# Tuning an antibody against a bacterial Roadblock/LAMTOR2 domain

The target is a bacterial Roadblock/LAMTOR2 domain-containing protein: MSFRERLKNIVEQVDGAIGALIMGYDGIPIDECILPDVSLDVQLLAVEYATLLKEIKRTVDVLKTGGMEEVSISTGELRVVIRALNEEFFLVLLMVKDGNFGLGRYLLRLNASVFREMLQD

The starting binder is an antibody Fv: VH: QLQLQESGPGLVKPSETLTLTCTVSGGPVINKPAYLVWIRQPPGKGLEWIGHITALGRTNYNPSLKSRVTVSVDTSKNQFSLKLNSVAATDTALYYCARIPRTPSGAHFVIWGQGTLVTVSS VL: QSALTQPASVSGSPGQSITISCTGTSSNLGDYNDVSWYQQHPGKAPELMIYKNSKRPSGVSDRFSGSKSGNTASLTISGLQAEDEADYYCSSILIGGDIVFGGGTKLTVL

The predicted pose of the binder on its target:
């Protein structure tokens, strides 16, 4: 099963989900599943979230409270869940404001180990 | 174990298109996250990044070359390719393909081809 | 005009330590950019010596070390040997995926 197929399965299970990505802190997606009618600048999102997450990782490391595992962001229109996979990669789930946030968080956590295994050298 | 080999013309006329192919052996071209990269080195000069492509098909190009450059991957042939349009004498260089892993444990698997000299001359 | 600035040449005697600098900006050699160093002998393809600022690939001598402070990366070669005579390039990967190289430094062993 490919990265894209697994991302698609997550998007299909979460009410209000509009897309999911697996991407690196280099600001480049490995793969993505974005619903057809969604106008989203994936390249801009990838660069901006990679920058933000690197700063969060640095902050967490300075505080010595363990590694960064999860970040959520709520805006006026979107809710975003981000799950760290390893030192280089993370998952992003995008949903509308009224999306099923709890299920989204659960599915990212449940699937994280499989994505980590697919990324192993 | 992976090996990369450049192939293409050694001589190209000005204003024509240069096409180079990098053939990957010892494993699939698309396996783990990596950059599939083209780099050149004009005679007596330094390394210049041309561009690269990922498994997703996402490309990045050197801004100074972007209008003339296309990089592509063909997984069925286990190859990736460079097209450089409208070449001039200043495009004369040794051209390398390379694979640069995107994973932390894969960094010691950075692999370069042997390089192929391309001369642009009438 | 390279995006990263290196001295054109450096020299040292056998047994000495030398350092090659690589200077950029906050956008191409900042806190979030990983720096690599490549060694190139004449007629050969470049070889990776340092990645992620300070890590060595397996098979690279511990005489090679890297560091980064501010917008400057450094490659240090201790116990200089005749075989270290080569061209050295720094490289950085920008957020967004673009790759940049330094102009290169010719190391001469006297």
């Amino acid at each position: 099963m490919s990265f894209r197929e697994r991302l698609k399965n997550i998007v299909e299970q979460v009410d209000g989900a509009i897309g999911a990505l697996i991407m690196g802190y280099d600001g480049i997606p490995i793969d993505e599943c974005i619903l057809p009618d969604v106008s989203l600048d994936v390249q801009l999102l990838a660069v901006e979230y990679a920058t933000l997450l690197k700063e969060i990782k640095r902050t967490v490391d300075v505080l010595k409270t363990g590694g960064m595992e999860e970040v959520s962001i709520s805006t006026g229109e979107l809710r975003v869940v981000i799950r760290a996979l390893n030192e280089e990669f993370f998952l992003v789930l995008l949903m509308v404001k009224d999306g099923n946030f709890g299920l989204g968080r659960y599915l990212l956590r449940l699937n994280a180990s499989v994505f980590r295994e697919m990324l192993q050298d | 174990q992976l090996q990369l080999q450049e192939s293409g013309p050694g001589l190209v006329k000005p204003s024509e298109t240069l096409t180079l192919t990098c053939t990957v052996s010892g494993g699939p071209v698309i396996n783990k996250p990596a950059y599939l990269v083209w780099i050149r080195q004009p005679p007596g000069k330094g390394l210049e990044w041309i561009g690269h492509i990922t498994a997703l098909g996402r490309t990045n190009y050197n801004p100074s070359l972007k209008s003339r450059v296309t990089v592509s991957v063909d997984t069925s042939k286990n190859q990736f390719s460079l097209k450089l349009n409208s070449v001039a004498a200043t495009d004369t260089a040794l051209y390398y393909c390379a694979r640069i892993p995107r994973t932390p444990s894969g960094a010691h698997f950075v692999i370069w081809g042997q390089g192929t000299l391309v001369t642009v001359s009438s | 005009q390279s995006a990263l600035t290196q001295p054109a040449s450096v020299s040292g005697s056998p047994g000495q330590s030398i350092t090659i600098s690589c200077t950029g900006t906050s956008s191409n050699l900042g806190d979030y950019n990983d720096v690599s160093w490549y060694q190139q002998h004449p007629g050969k393809a470049p070889e990776l010596m340092i990645y992620k600022n300070s890590k060595r690939p397996s098979g690279v001598s511990d005489r090679f070390s890297g560091s980064k402070s501010g917008n400057t990366a450094s490659l240090t070669i201790s116990g200089l040997q005749a075989e270290d005579e080569a061209d050295y390039y720094c490289s950085s990967i920008l957020i967004g995926g673009d790759i940049v190289f330094g102009g290169g430094t010719k190391l001469t062993v006297l």

Numbering runs sequentially along each chain. Antibody residues carry H: for heavy or L: for light, and target residues have no prefix. All structures and binding changes here come from computer prediction, with nothing measured at the bench.

The site centres on a target loop carrying Asp26, Ile28 and Pro29. The heavy chain covers this loop and the hydrophobic Ile30, Phe89 and Leu119, reaching as far as the terminal Asp121. The light chain meets the loop too, along with a helix bearing Val47, Lys54 and Glu55. Each variant is built on the running best, initially the starting design, and compared with it.

## H:Y35H and H:H52W

H:Tyr35, in CDR-H1, hydrogen-bonds to Asp26 and rests against Ile28, which H:His52 in CDR-H2 only grazes. What happens with histidine at 35 and tryptophan at 52?

Prediction: The variant ranks lower and is dropped. It has no reliable modelled pose, so contacts cannot tell us which mutation is responsible.

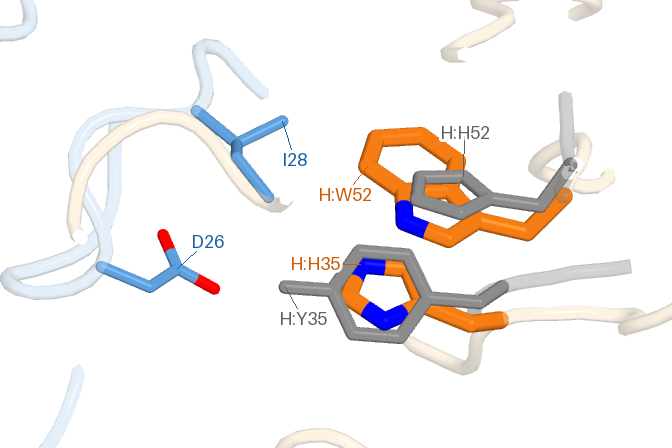
H:Y35H and H:H52W beside Asp26 and Ile28, with old side chains in gray, new ones in orange and target residues in blue. Each close-up shows one of several predicted models, with close polar atoms joined by dashes; the text follows the consensus of the predictions, so the two can differ.

## H:G106Y

The backbone of H:Gly106, in CDR-H3, hydrogen-bonds to Asp121. How does tyrosine fare here?

Prediction: The mutation is expected to hurt, and the starting design stays. No dependable pose emerges, but the loop may need glycine's flexibility or small size.

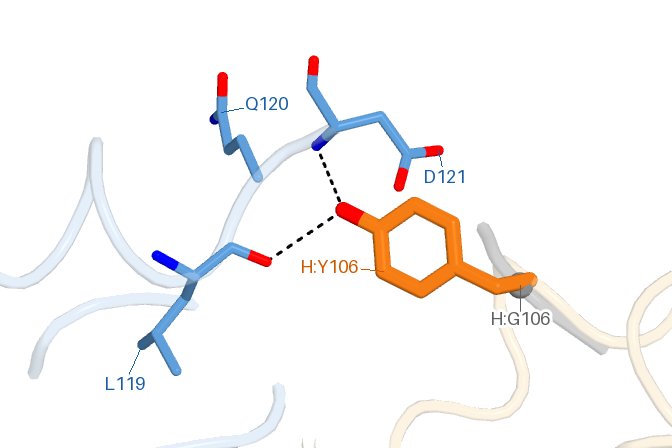
H:G106Y near Leu119, Gln120 and Asp121.

## H:T54F and L:G96I

H:Thr54 in CDR-H2 brushes Ile28, while L:Gly96 in CDR-L3 shares a backbone-to-backbone hydrogen bond with Asp26. What do phenylalanine and isoleucine do in their places?

Prediction: A large predicted loss rules the pair out. The binding geometry is uncertain. A branched side chain might obstruct the close backbone approach to Asp26, though the phenylalanine could equally be at fault.

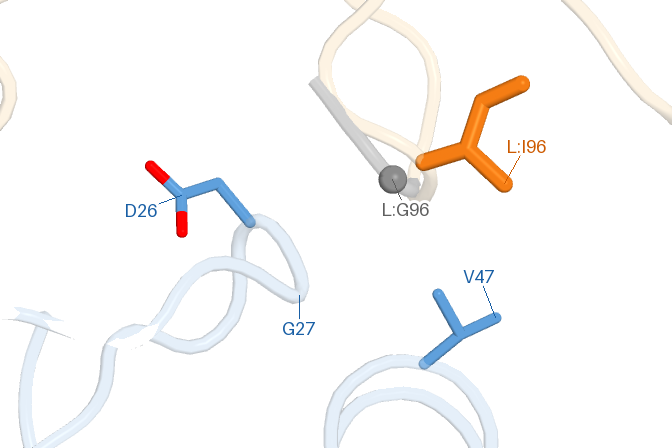
L:G96I laid onto the earlier design's pose, near Asp26, Gly27 and Val47.

## H:R58Y

H:Arg58, in CDR-H2, lies against Pro29. What follows from swapping it for tyrosine?

Prediction: The predicted effect is positive, making this the running best. H:Tyr58 contacts Ile28, Pro29 and Gln43 and hydrogen-bonds to Glu32. Its flat ring probably suits the loop's nonpolar surface, while its hydroxyl serves the polar rim. Elsewhere, L:Tyr32 picks up the target's Arg58, and H:Leu56 loses touch with Pro29.

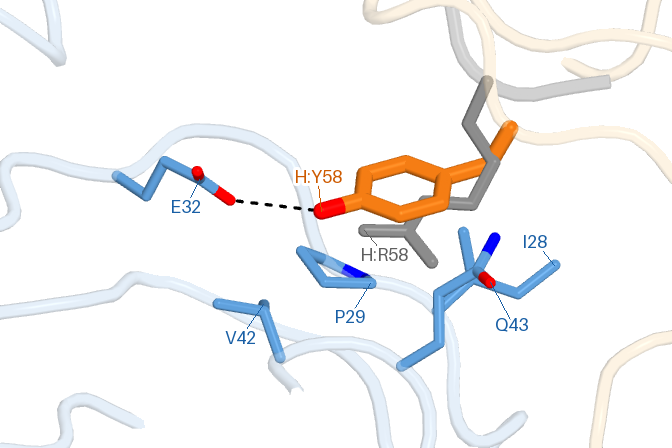
H:R58Y among Ile28, Pro29, Glu32 and Gln43.

## H:Y35R and H:R102H

H:Arg102 in CDR-H3 forms a salt bridge with Asp26, hydrogen-bonds to the Ile28 backbone and leans on Ile28 and Phe89. H:Tyr35 also engages Asp26 and Ile28. What if 35 becomes arginine and 102 histidine?

Prediction: This variant ranks far lower and is set aside, with no trustworthy pose. Histidine is shorter and mostly uncharged, so it probably cannot keep the salt bridge, and arginine at 35 may bring trouble of its own.

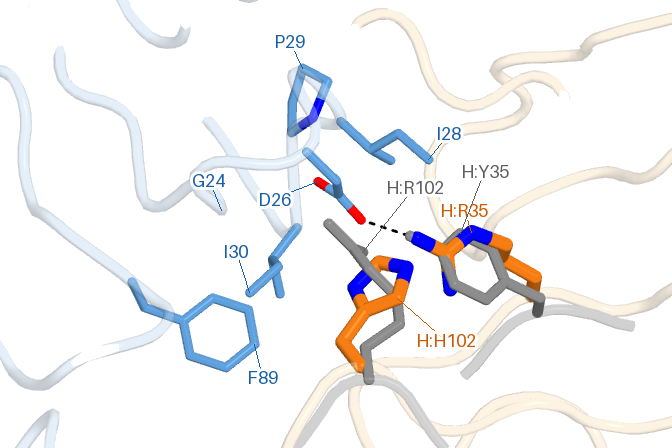
H:R102H and H:Y35R around Asp26, Ile28 and Phe89.

## H:P33L

In the running best, H:Pro33 of CDR-H1 touches Ile30. How does leucine compare?

Prediction: Leucine is predicted to be beneficial and is carried forward. It touches both Ile30 and Leu119, suggesting that a longer nonpolar side chain spans this patch better. Next door, H:Lys32 trades a hydrogen bond to the Gln120 backbone for a salt bridge with Asp31, while H:Thr103 meets Phe89.

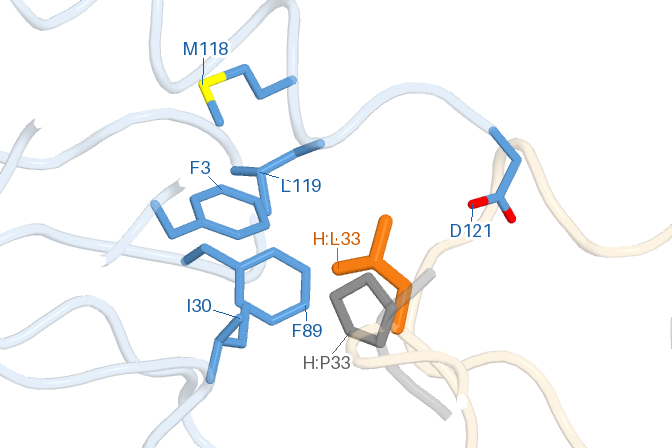
H:P33L with Phe3, Ile30, Phe89 and Leu119.

## H:L33E

H:Leu33 now sits against Ile30 and Leu119. What does glutamate do there?

Prediction: The predicted effect is strongly negative, so leucine stays. H:Glu33 still reaches Leu119 but no longer Ile30. The likely cost is stripping water from a charged group among hydrophobic neighbours.

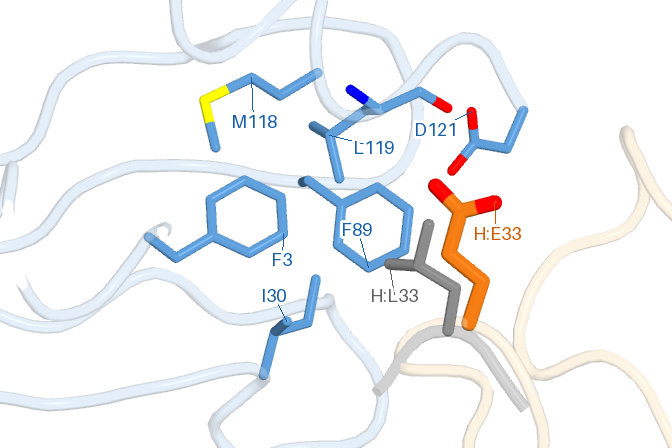
H:L33E with Phe3, Ile30, Phe89 and Leu119.

## H:Y35W and L:I95F

H:Tyr35 hydrogen-bonds to Asp26, and L:Ile95 in CDR-L3 lies along Thr51 and Lys54. How does the interface respond to tryptophan and phenylalanine, respectively?

Prediction: The pair is expected to hurt considerably and is not kept. H:Trp35 contacts Asp26 and Ile28 without the hydrogen bond, and L:Phe95 retains only Lys54. Either larger side chain may fit poorly, but their effects cannot be separated.

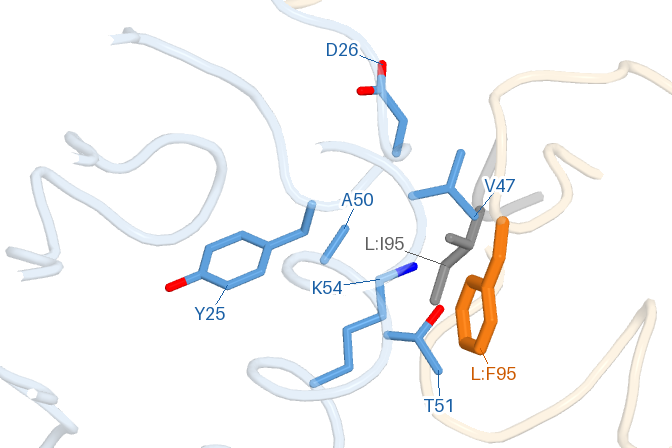
L:I95F beside Val47, Thr51 and Lys54.

## H:R102Y

H:Arg102 holds Asp26 through a salt bridge, and Ile28 through packing and a bond to its backbone. What changes with tyrosine?

Prediction: There is a predicted loss, and arginine remains. H:Tyr102 touches Ile28 but makes neither polar link, which suggests that arginine's charged, hydrogen-donating tip matters. H:Leu33 also loses Leu119, and H:Tyr58 loses Ile28.

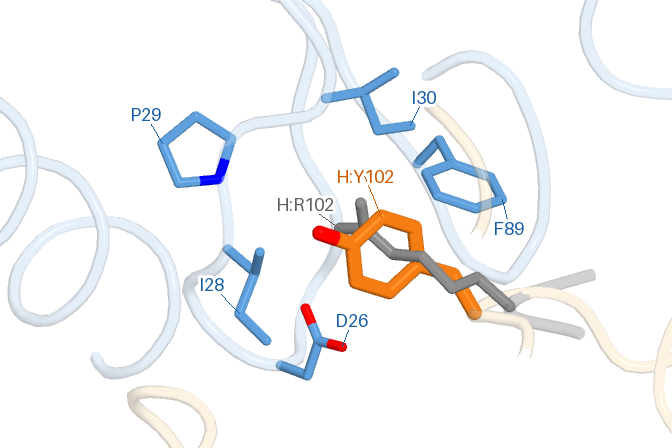
H:R102Y near Asp26, Ile28 and Phe89.

## H:Y58R and L:Y32D

H:Tyr58 covers Ile28, Pro29 and Gln43 and bonds to Glu32. L:Tyr32, in CDR-L1, rests on the target's Lys54 and Arg58. What comes of returning the first to arginine and making the second aspartate?

Prediction: The combination is predicted to be deleterious, so both tyrosines stay. H:Arg58 keeps Ile28 and Gln43 but misses Pro29 and Glu32, consistent with the earlier preference for tyrosine. L:Asp32 gains a salt bridge to the target's Arg58 and a backbone hydrogen bond to Lys54, yet nearby Glu55 may repel it.

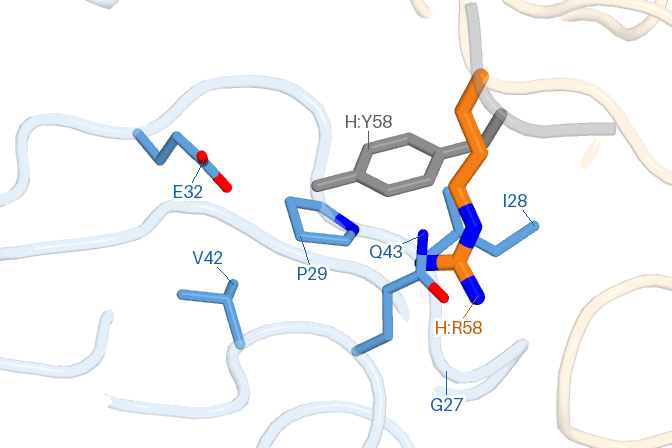
H:Y58R among Ile28, Pro29, Glu32 and Gln43.

## H:L33I and L:G97N

H:Leu33 contacts Ile30 and Leu119, while L:Gly97 in CDR-L3 pairs its backbone with that of Asp26. Where do isoleucine at 33 and asparagine at 97 leave the design?

Prediction: It ranks much lower, and the running best holds. Without a credible pose, the cause stays open: isoleucine branches closer to the backbone than leucine, and asparagine could crowd the approach to Asp26.

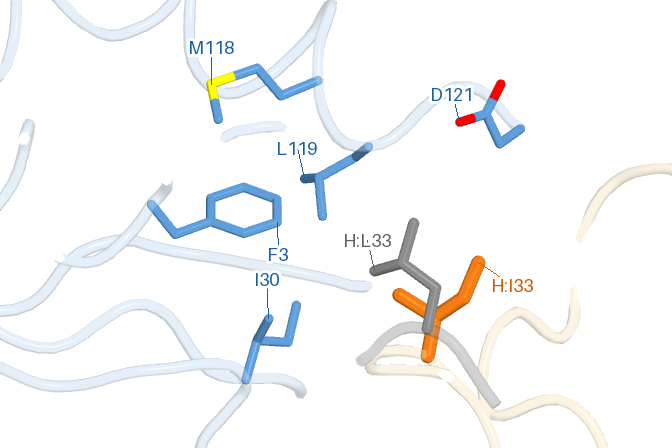
H:L33I near Phe3, Ile30 and Leu119.

## L:D31L

L:Asp31, in CDR-L1, touches the target's Arg58. What is the effect of leucine?

Prediction: The mutation is predicted to be neutral and is not adopted. Leucine touches the same arginine, so the negative charge seems to contribute little.

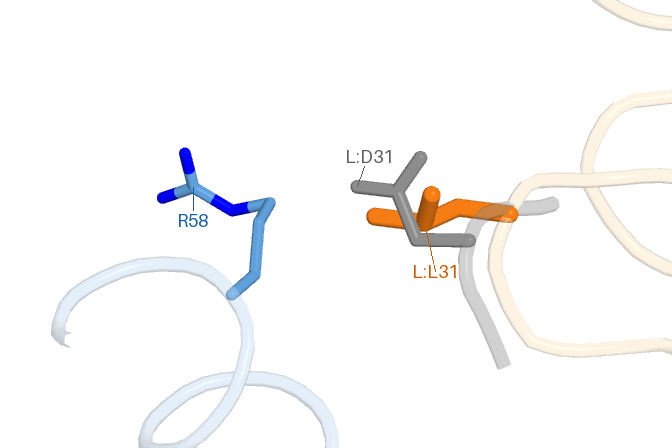
L:D31L next to the target's Arg58.

## H:P101R and L:I95V

H:Pro101 in CDR-H3 has no consistent contact with the target, and L:Ile95 meets Thr51 and Lys54. What happens when they become arginine and valine?

Prediction: A large predicted gain makes this the running best. H:Arg101 reaches Asp121, although no salt bridge is modelled, and L:Val95 settles against Val47. Positive charge near the acidic terminus could help, as could a smaller side chain against the helix, but neither mutation is tested alone.

Other contacts shift too. H:Tyr58 packs against Glu32 and leaves Ile28, H:Lys32 nears the like-charged Arg4, and H:Tyr35 loses its hydrogen bond to Asp26, which therefore seems dispensable.

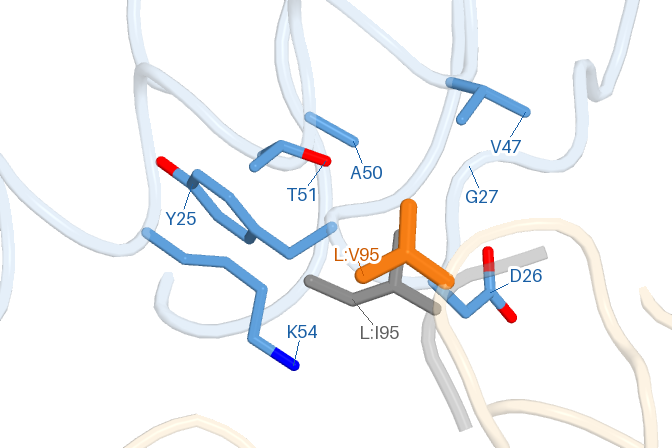
L:I95V beside Val47, Thr51 and Lys54.

## H:L56R and L:Y32K

H:Leu56 in CDR-H2 lies across Pro29 through Glu32. L:Tyr32 contacts the target's Lys54, Glu55 and Arg58, hydrogen-bonding to Glu55 and, through its backbone, to Lys54. How do arginine at 56 and lysine at 32 fare?

Prediction: Together they are predicted to be strongly deleterious, and neither is retained. H:Arg56 forms salt bridges with Asp31 and Glu32, but gives up leucine's packing and approaches the positive Arg4. L:Lys32 keeps only Lys54. Lost packing and charge repulsion plausibly outweigh the new ion pairs.

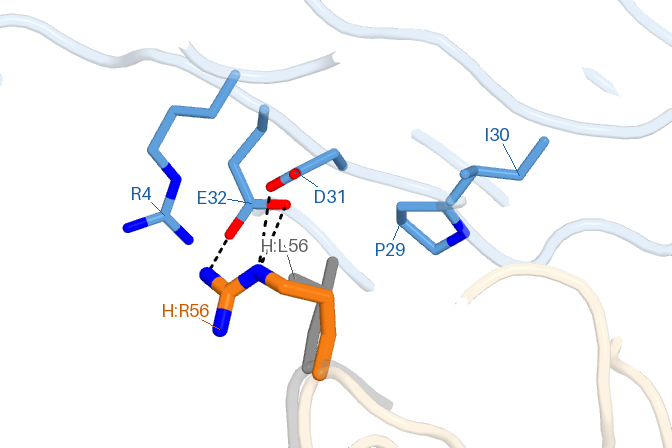
H:L56R with Arg4, Pro29, Asp31 and Glu32.

## The overall best: H:P33L, H:R58Y, H:P101R and L:I95V

This design ranks far higher than the start, and its interface is predicted with confidence: VH: QLQLQESGPGLVKPSETLTLTCTVSGGPVINKLAYLVWIRQPPGKGLEWIGHITALGYTNYNPSLKSRVTVSVDTSKNQFSLKLNSVAATDTALYYCARIRRTPSGAHFVIWGQGTLVTVSS VL: QSALTQPASVSGSPGQSITISCTGTSSNLGDYNDVSWYQQHPGKAPELMIYKNSKRPSGVSDRFSGSKSGNTASLTISGLQAEDEADYYCSSILVGGDIVFGGGTKLTVL

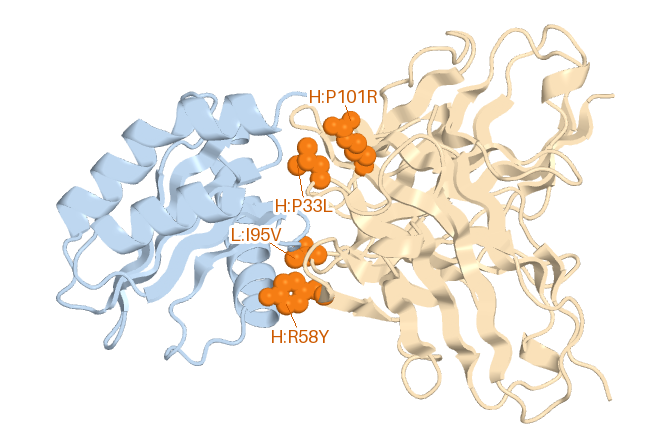
The final complex, with the target in pale blue, the binder in pale orange and side chains that differ from the start as orange spheres.

## What this target wants from a binder

At the central loop, the predictions favor arginine at H:102 to pair with Asp26, and tyrosine at H:58 to cover Pro29 and bond with Glu32. The hydrophobic patch around Ile30 favors leucine at H:33. Arginine at H:101, by Asp121, and a compact valine at L:95, by Val47, are favored as a pair.

The predictions also support keeping aromatic H:Tyr35 and L:Tyr32, nonpolar H:Leu56, and the glycines at L:96 and L:97, though these are changed only in double mutants. L:31 appears tolerant, accepting aspartate or leucine.

They argue against glutamate at H:33, tyrosine in place of H:Gly106 and, more tentatively, extra bulk near Asp26. New salt bridges deserve caution as well: the variants that gain them while sacrificing packing and approaching a like charge rank lower.